# Designing a nanobody against an ArsR family regulator

The starting design is a nanobody (VHH) that the model cannot place with confidence anywhere on its target, an ArsR family transcriptional regulator from Euryarchaeota. All structures and binding changes described here are computed predictions, not observations.

Target sequence: MKKETIDLFFSTKTLQIFLKMDEEDYVANIRHKVGCMYSYTTAKMRAFEKLGLVTSERKGRVVWYKLTDRGRVLREKLKDLVEG

Starting nanobody: EVQLVESGGGLVQTGGSLRLSCTASGSLSRFFNMGWYRQVPGTQYELVAGILSNGSIVYEDSVKGRFTISRDNAKNTLYLQMNSLKPEDTGMYYCAGIQVKYLRDSWGQGTQVTVSS

Folding the sequences together gives this model.
Amino acid sequence: MKKETIDLFFSTKTLQIFLKMDEEDYVANIRHKVGCMYSYTTAKMRAFEKLGLVTSERKGRVVWYKLTDRGRVLREKLKDLVEG
Amino acid sequence: EVQLVESGGGLVQTGGSLRLSCTASGSLSRFFNMGWYRQVPGTQYELVAGILSNGSIVYEDSVKGRFTISRDNAKNTLYLQMNSLKPEDTGMYYCAGIQVKYLRDSWGQGTQVTVSS
């Protein structure tokens, strides 16, 4: 299993970032929701993009992230596991 | 608060076996995942073996084929069967899991595994 995938399933902060982001969101907003550093959140969003779970687009001075279909499906599966 | 208590560590010769146990003070169903971590020299912990609530299992490459993670929900216990041990497997082994409620980490105090050449 890739390091990024292990990090997603076995890191509380990584899970919180992935589960708490909106369908389309940006790092400053996400880190506020989770209570972690900007640079840490940026690194995790880039890891999610590497896994094909989000895409990014610059809109003005801000980079926006959007869940892919694969990311949305995975997030629903993870929510089911967390919430039961 | 769920407590995790490890046991089964010790000193063993190269090629030997150990079985680690991790007993929870409550139901294992409270965990989204559980795993065994070991401390590499320095400050980094690495996941050795993990199991998700849906039964999916993951192993670090260096232990595949030698270590087996399992759980017994009736006994609230997670196991790590370690076979064909090598000096490189020496370290402090921790049982840990992420609780479903609040997504909080629970960690044991660790059990030492020492593999002599």
């Amino acid at each position: 299993m890739k390091k990024e995938t292990i990090d997603l399933f076995f890191s509380t902060k990584t899970l919180q970032i992935f589960l708490k982001m909106d369908e389309e969101d940006y790092v400053a907003n996400i880190r506020h929701k989770v209570g972690c550093m900007y640079s840490y959140t940026t690194a995790k969003m880039r890891a999610f993009e590497k896994l094909g779970l989000v895409t990014s687009e610059r809109k003005g001075r801000v980079v926006w992230y959007k869940l892919t279909d694969r990311g949305r499906v995975l997030r629903e599966k993870l929510k089911d596991l967390v919430e039961g | 608060e769920v407590q995790l208590v490890e046991s089964g560590g010790g000193l063993v010769q190269t090629g030997g076996s150990l079985r680690l146990s991790c007993t929870a003070s409550g139901s294992l169903s409270r965990f989204f995942n559980m795993g065994w971590y070991r401390q590499v020299p320095g400050t980094q912990y690495e996941l050795v073996a993990g199991i998700l609530s849906n039964g999916s299992i993951v192993y670090e490459d260096s232990v595949k084929g030698r270590f087996t993670i399992s759980r017994d929900n009736a006994k609230n216990t997670l196991y790590l069967q370690m076979n064909s041990l090598k000096p490189e497997d020496t370290g402090m082994y921790y049982c840990a899991g992420i609780q479903v409620k609040y997504l909080r980490d629970s960690w044991g105090q660790g059990t030492q595994v020492t593999v002599s050449s």

Residues are numbered sequentially along each chain, without an antibody numbering scheme. Replacements are always in the binder.

Trial 1. Applied to the starting design, G50->V with I98->D is predicted to disfavor binding. The pair enlarges a CDR2 residue and puts a charge in place of a hydrophobic CDR3 side chain. The binder's position remains uncertain, so no contacts can explain the result, and neither replacement is kept.

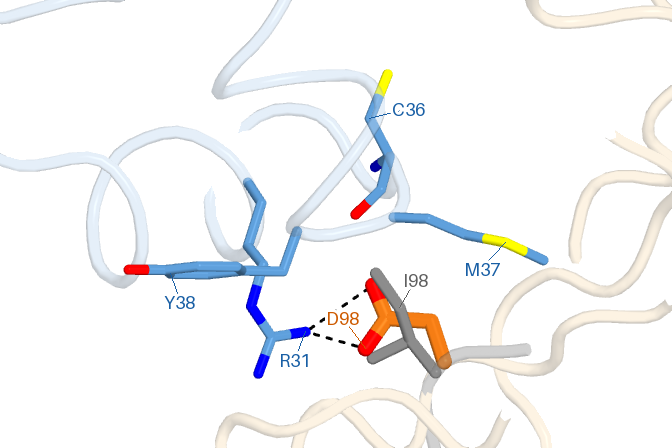
I98->D near target R31, C36, M37 and Y38, with the old binder laid onto the new pose, the old side chain in gray, the new one in orange and target residues in blue. Dashes in these pictures mark polar contacts in a single prediction; some don't hold up in repeat predictions, and the text doesn't count them.

Trial 2. Carrying V100->R, the modelled complex appears far more stable than with the starting design. The binder now has a defined position, where R100 in CDR3 hydrogen-bonds to the backbone of target L81 and rests against V82. These residues end the target's last helix, and arginine plausibly suits the spot because helix ends expose carbonyl oxygens to a long, positive donor. This becomes the best design so far.

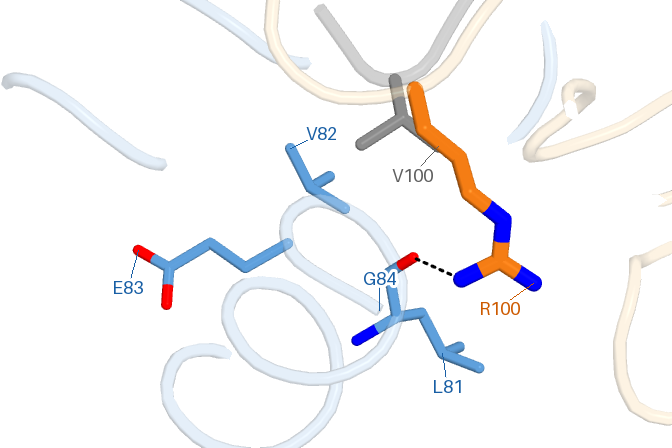
V100->R beside target L81, V82, E83 and G84.

Trial 3. With N54->D and V58->T, both in CDR2, the binder is predicted to outperform the best design so far. N54 only grazed target L81, whereas D54 lies against it and forms a salt bridge with K77. V58 touched target M1 and F10; T58 touches I6 and F10 and hydrogen-bonds to D7.

Nearby, binder Y37 gains a hydrogen bond to the target's F10 backbone, the binder's Y59 backbone gains one to target K3, and binder L52 trades target F9 for I6. Both replacements find polar partners, so the credit cannot be divided. Both are carried forward.

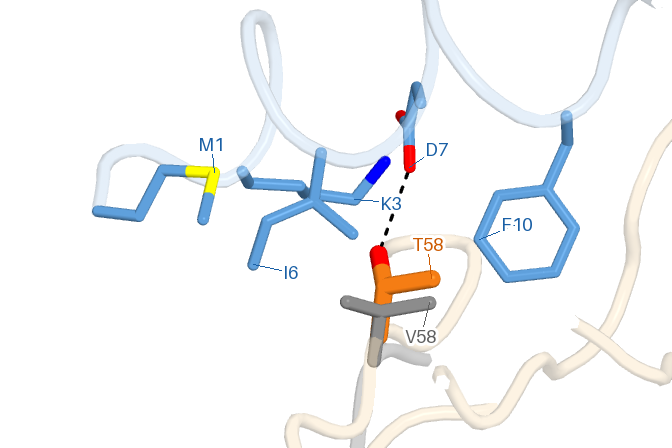
V58->T among target M1, K3, I6, D7 and F10.

Trial 4. If I57->T is engineered into this binder, the target is expected to find it a looser partner. Either side chain at this CDR2 position only brushes target I6, so the contacts do not explain the decline. I57 stays.

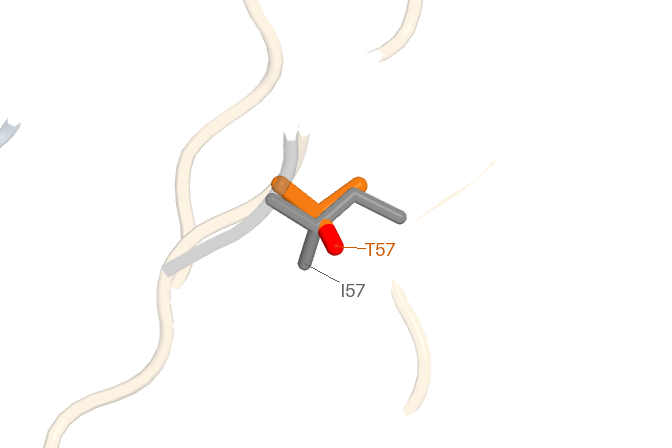
I57->T, with no target residue close enough to be drawn.

Trial 5. Applied to the best design so far, K101->R is predicted to be about neutral for binding. In CDR3, a glancing contact with target V82 becomes a hydrogen bond between the two backbones. The charge is conserved and the new bond involves no side chain, which may be why little changes. K101 stays.

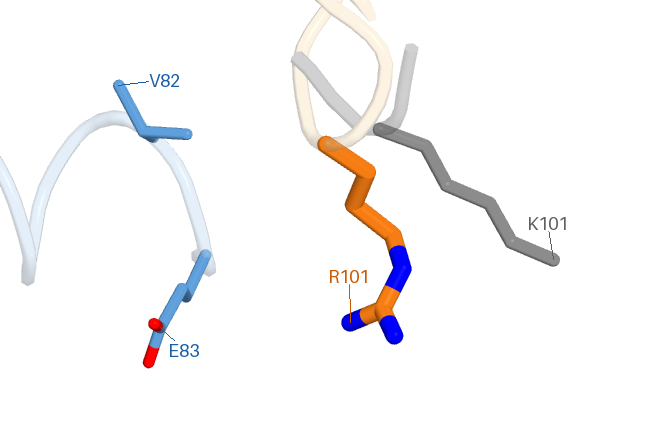
K101->R near target V82 and E83.

Trial 6. Carrying N33->S and S56->T, the modelled complex appears about as stable as that of the best design so far. In CDR1, S33 still touches target F10 but lacks the hydrogen bond from N33 to the target's F9 backbone, and binder F32 loses contact with F9. In CDR2, T56 sits more fully against target I6 than serine did. The effects may cancel, or each may be small. Neither replacement is kept.

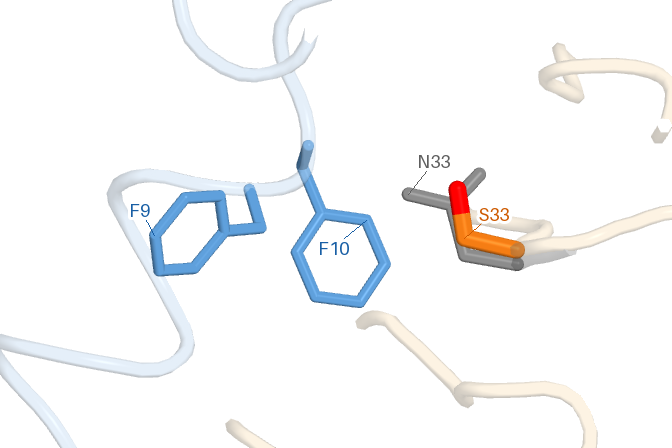
N33->S beside target F9 and F10.

Trial 7. With I98->G, the binder is predicted to underperform the best design so far by a wide margin. I98 in CDR3 lies against target F10 and T12, and with glycine the model can no longer place the binder reliably. Losing the side chain probably removes important hydrophobic contact and may also loosen the loop. I98 stays.

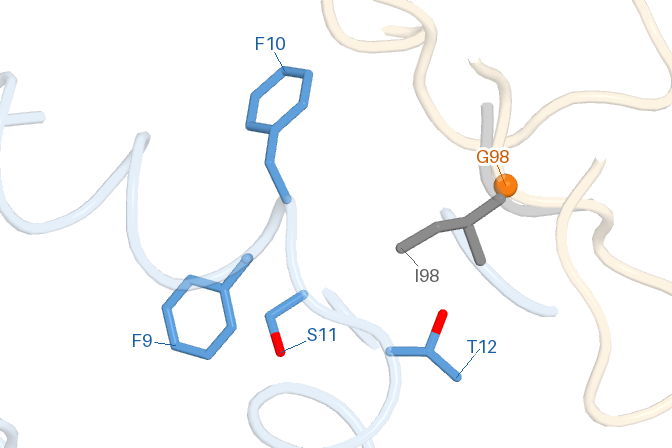
I98->G near target F9, F10, S11 and T12, with the variant laid onto the earlier design's pose.

Trial 8. If S53->L is engineered in, the target is expected to find the binder an essentially unchanged partner. Serine and leucine at this CDR2 position both just skim target L81, so the added hydrophobic bulk seems to find little to cover. S53 stays.

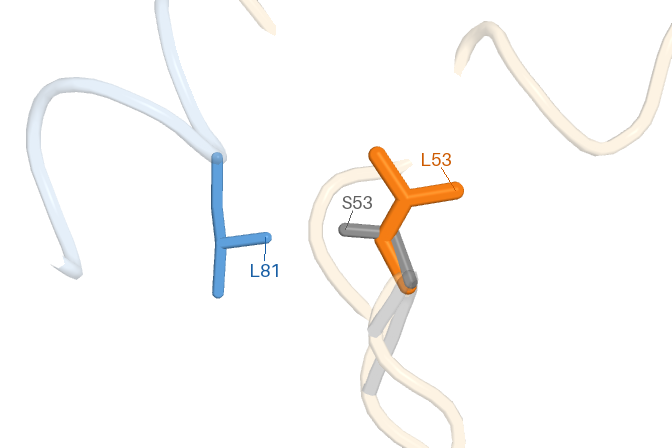
S53->L near target L81.

Trial 9. Applied to the best design so far, L52->Y is predicted to disfavor binding. L52 in CDR2 rests on target I6 and F10. Tyrosine keeps both, reaches M1, F9 and L81, and hydrogen-bonds to the I6 backbone. Binder T58 also settles against target D7, but binder F32 loses target F9. More contact need not mean a better fit, and the ring may crowd its neighbors. L52 stays.

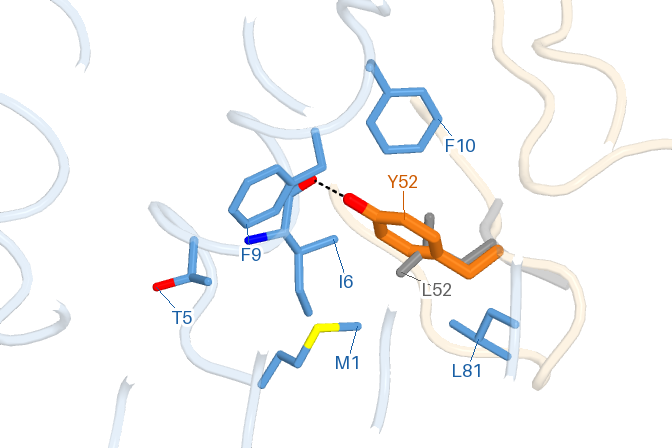
L52->Y among target M1, T5, I6, F9, F10 and L81.

Trial 10. Carrying R100->A, the modelled complex appears far less stable than that of the best design so far. Alanine still touches target V82 but gives up the hydrogen bond to the L81 backbone and a contact with G84. A new contact between binder S56 and target I6 does not compensate. Like the original valine, alanine is short and nonpolar, suggesting that this site needs reach and a hydrogen-bond donor. R100 stays.

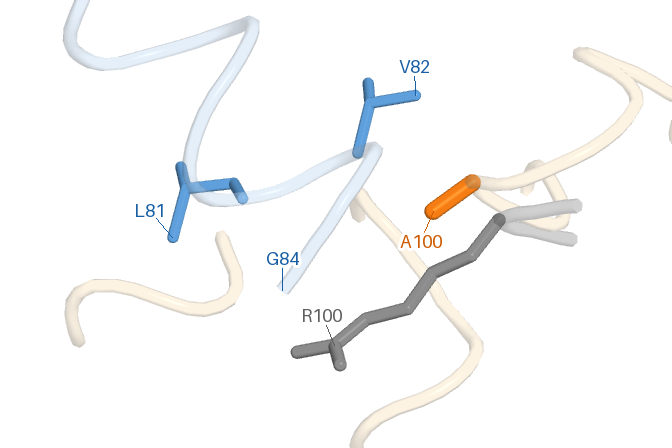
R100->A beside target L81, V82 and G84.

Trial 11. With T58->I, the binder is predicted to fall far short of the best design so far. Isoleucine keeps target I6 and F10 and adds M1, but cannot hydrogen-bond to D7. The bonds from binder Y37 and Y59 disappear, and binder L52 slips from target I6 back to F9. This largely restores the arrangement seen with valine, suggesting that the threonine hydroxyl holds CDR2 in register. T58 stays.

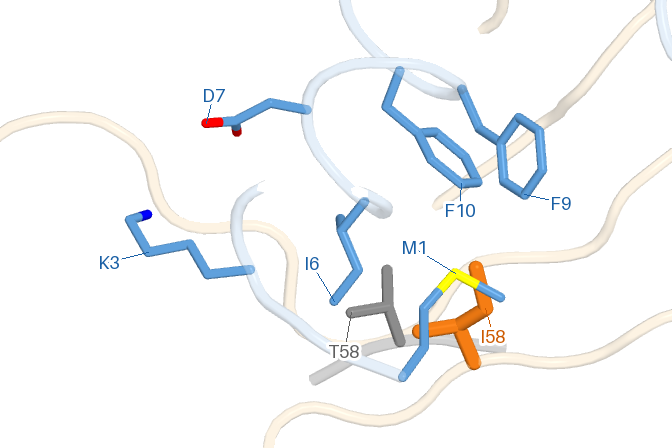
T58->I among target M1, K3, I6, D7, F9 and F10.

Trial 12. If Y59->D is engineered in, the target is expected to find the binder a looser partner. This CDR2 residue hydrogen-bonds to target K3 through its backbone, and aspartate preserves that bond. The contacts leave the decline unexplained, though the ring may support the binder's own structure. Y59 stays.

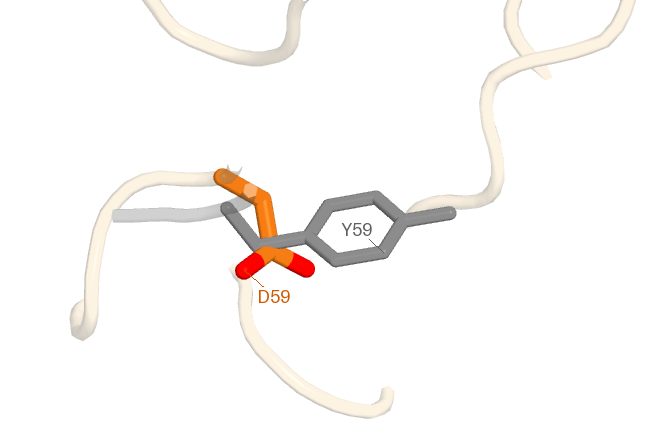
Y59->D, with no target residue near enough to be drawn.

Trial 13. Applied together to the best design so far, N33->Y and I98->V are predicted to disfavor binding strongly. Y33 still touches target F10 and hydrogen-bonds to the backbone at F10 and S11 instead of F9. The shorter V98 loses target F10 and hardly reaches T12. Binder F32, T58 and Y59 also lose their contacts with target F9, F10 and K3, respectively. Either added bulk at 33 or lost bulk at 98 could be responsible, and neither replacement is kept.

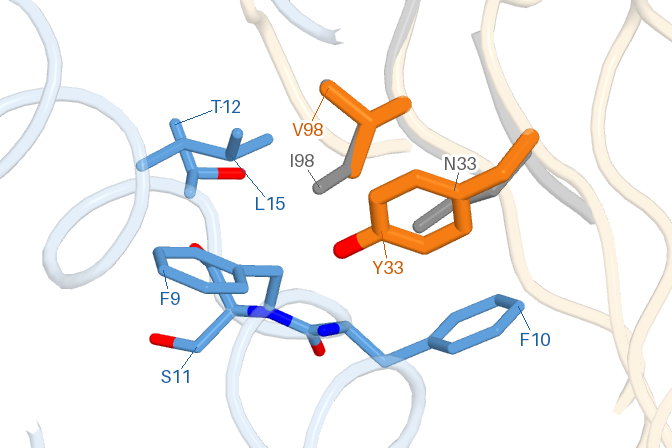
N33->Y and I98->V near target F9, F10, S11, T12 and L15.

Trial 14. Carrying L52->F, the modelled complex appears much less stable than that of the best design so far. Phenylalanine adds target M1 and F9 to leucine's I6 and F10. As with tyrosine, binder F32 loses target F9, and now binder T58 loses target F10 and the Y59 bond to target K3 breaks. Both results suggest that an aromatic ring here displaces neighboring contacts. L52 stays.

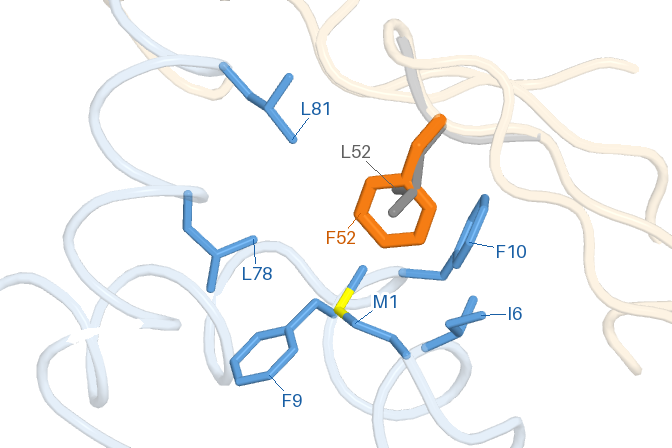
L52->F among target M1, I6, F9, F10, L78 and L81.

Trial 15. With F32->L and T58->A, the binder is predicted to perform far below the best design so far. F32 in CDR1 spans a hydrophobic patch of target F9, L15, L78, L81 and V82, of which leucine misses F9 and L78. A58 touches target M1 and I6 but loses F10 and the bond to D7. Binder L52 shifts from target I6 to F9, the Y59 bond to target K3 goes, and binder L103 leaves target L15. With two sites thinned at once, the loss cannot be assigned to either. Neither replacement is kept.

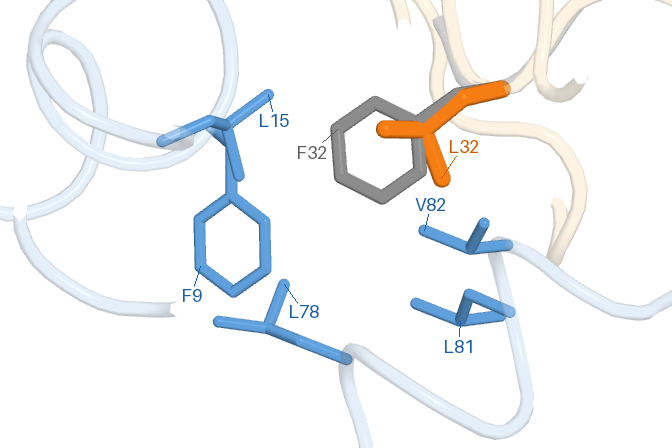
F32->L against target F9, L15, L78, L81 and V82.

Trial 16. If T58->R is engineered in, the target is expected to find the binder a much looser partner. Arginine touches target K3, I6 and D7 and forms a salt bridge with D7, while binder D61 gains one with target K3. However, R58 abandons target F10 and brings its positive charge close to K3. Binder L52 loses target I6, and the Y59 bond breaks again. Pairing with D7 seems insufficient without threonine's compact fit, so T58 stays.

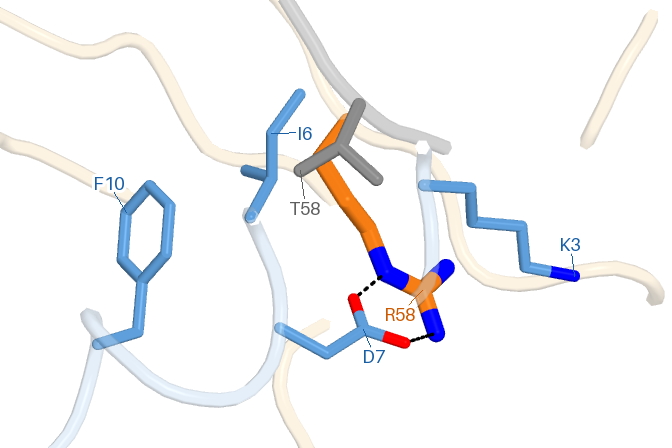
T58->R among target K3, I6, D7 and F10.

The overall best design comes from trial 3 and carries N54->D, V58->T and V100->R. It is predicted to bind far better than the start, with moderate confidence in the modelled interface.

Final nanobody: EVQLVESGGGLVQTGGSLRLSCTASGSLSRFFNMGWYRQVPGTQYELVAGILSDGSITYEDSVKGRFTISRDNAKNTLYLQMNSLKPEDTGMYYCAGIQRKYLRDSWGQGTQVTVSS

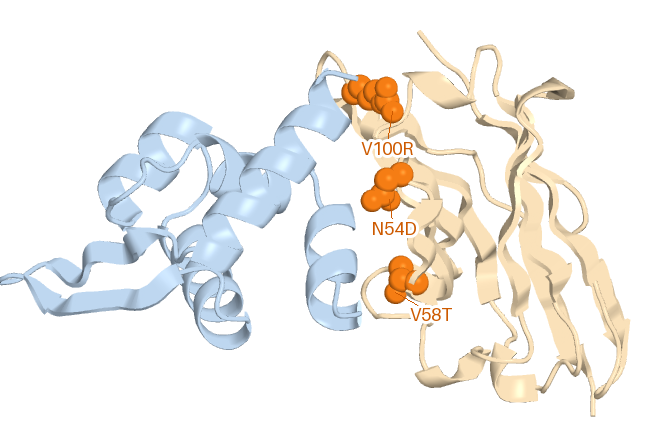
The final complex, with the target in pale blue, the binder in pale orange and the side chains that differ from the start as orange spheres.

For this target, the predictions favor hydrophobic cover over its first and last helices and the stretch around L15, edged with well-placed polar groups. Binder F32 spans the patch from target F9 to V82, supported by L103, while L47, L52 and I98 gather around target F10. Position 52 does better with leucine than with an aromatic ring, and position 98 appears to need a substantial hydrophobic side chain.

The clearest polar preferences are arginine at binder position 100, reaching the target's L81 backbone, and threonine at 58, bonding to target D7 while touching I6 and F10. Binder D54 complements target K77, though its separate contribution is untested. Binder N33, Y37, D105 and the Y59 backbone supply further hydrogen bonds.

The predictions argue against short nonpolar residues at 100, glycine at 98, nonpolar or long positive residues at 58, threonine at 57 and aspartate at 59. Positions 53 and 101 tolerate the replacements tried, without predicted gain. Extra contacts appear to be worth little when they unsettle those already in place.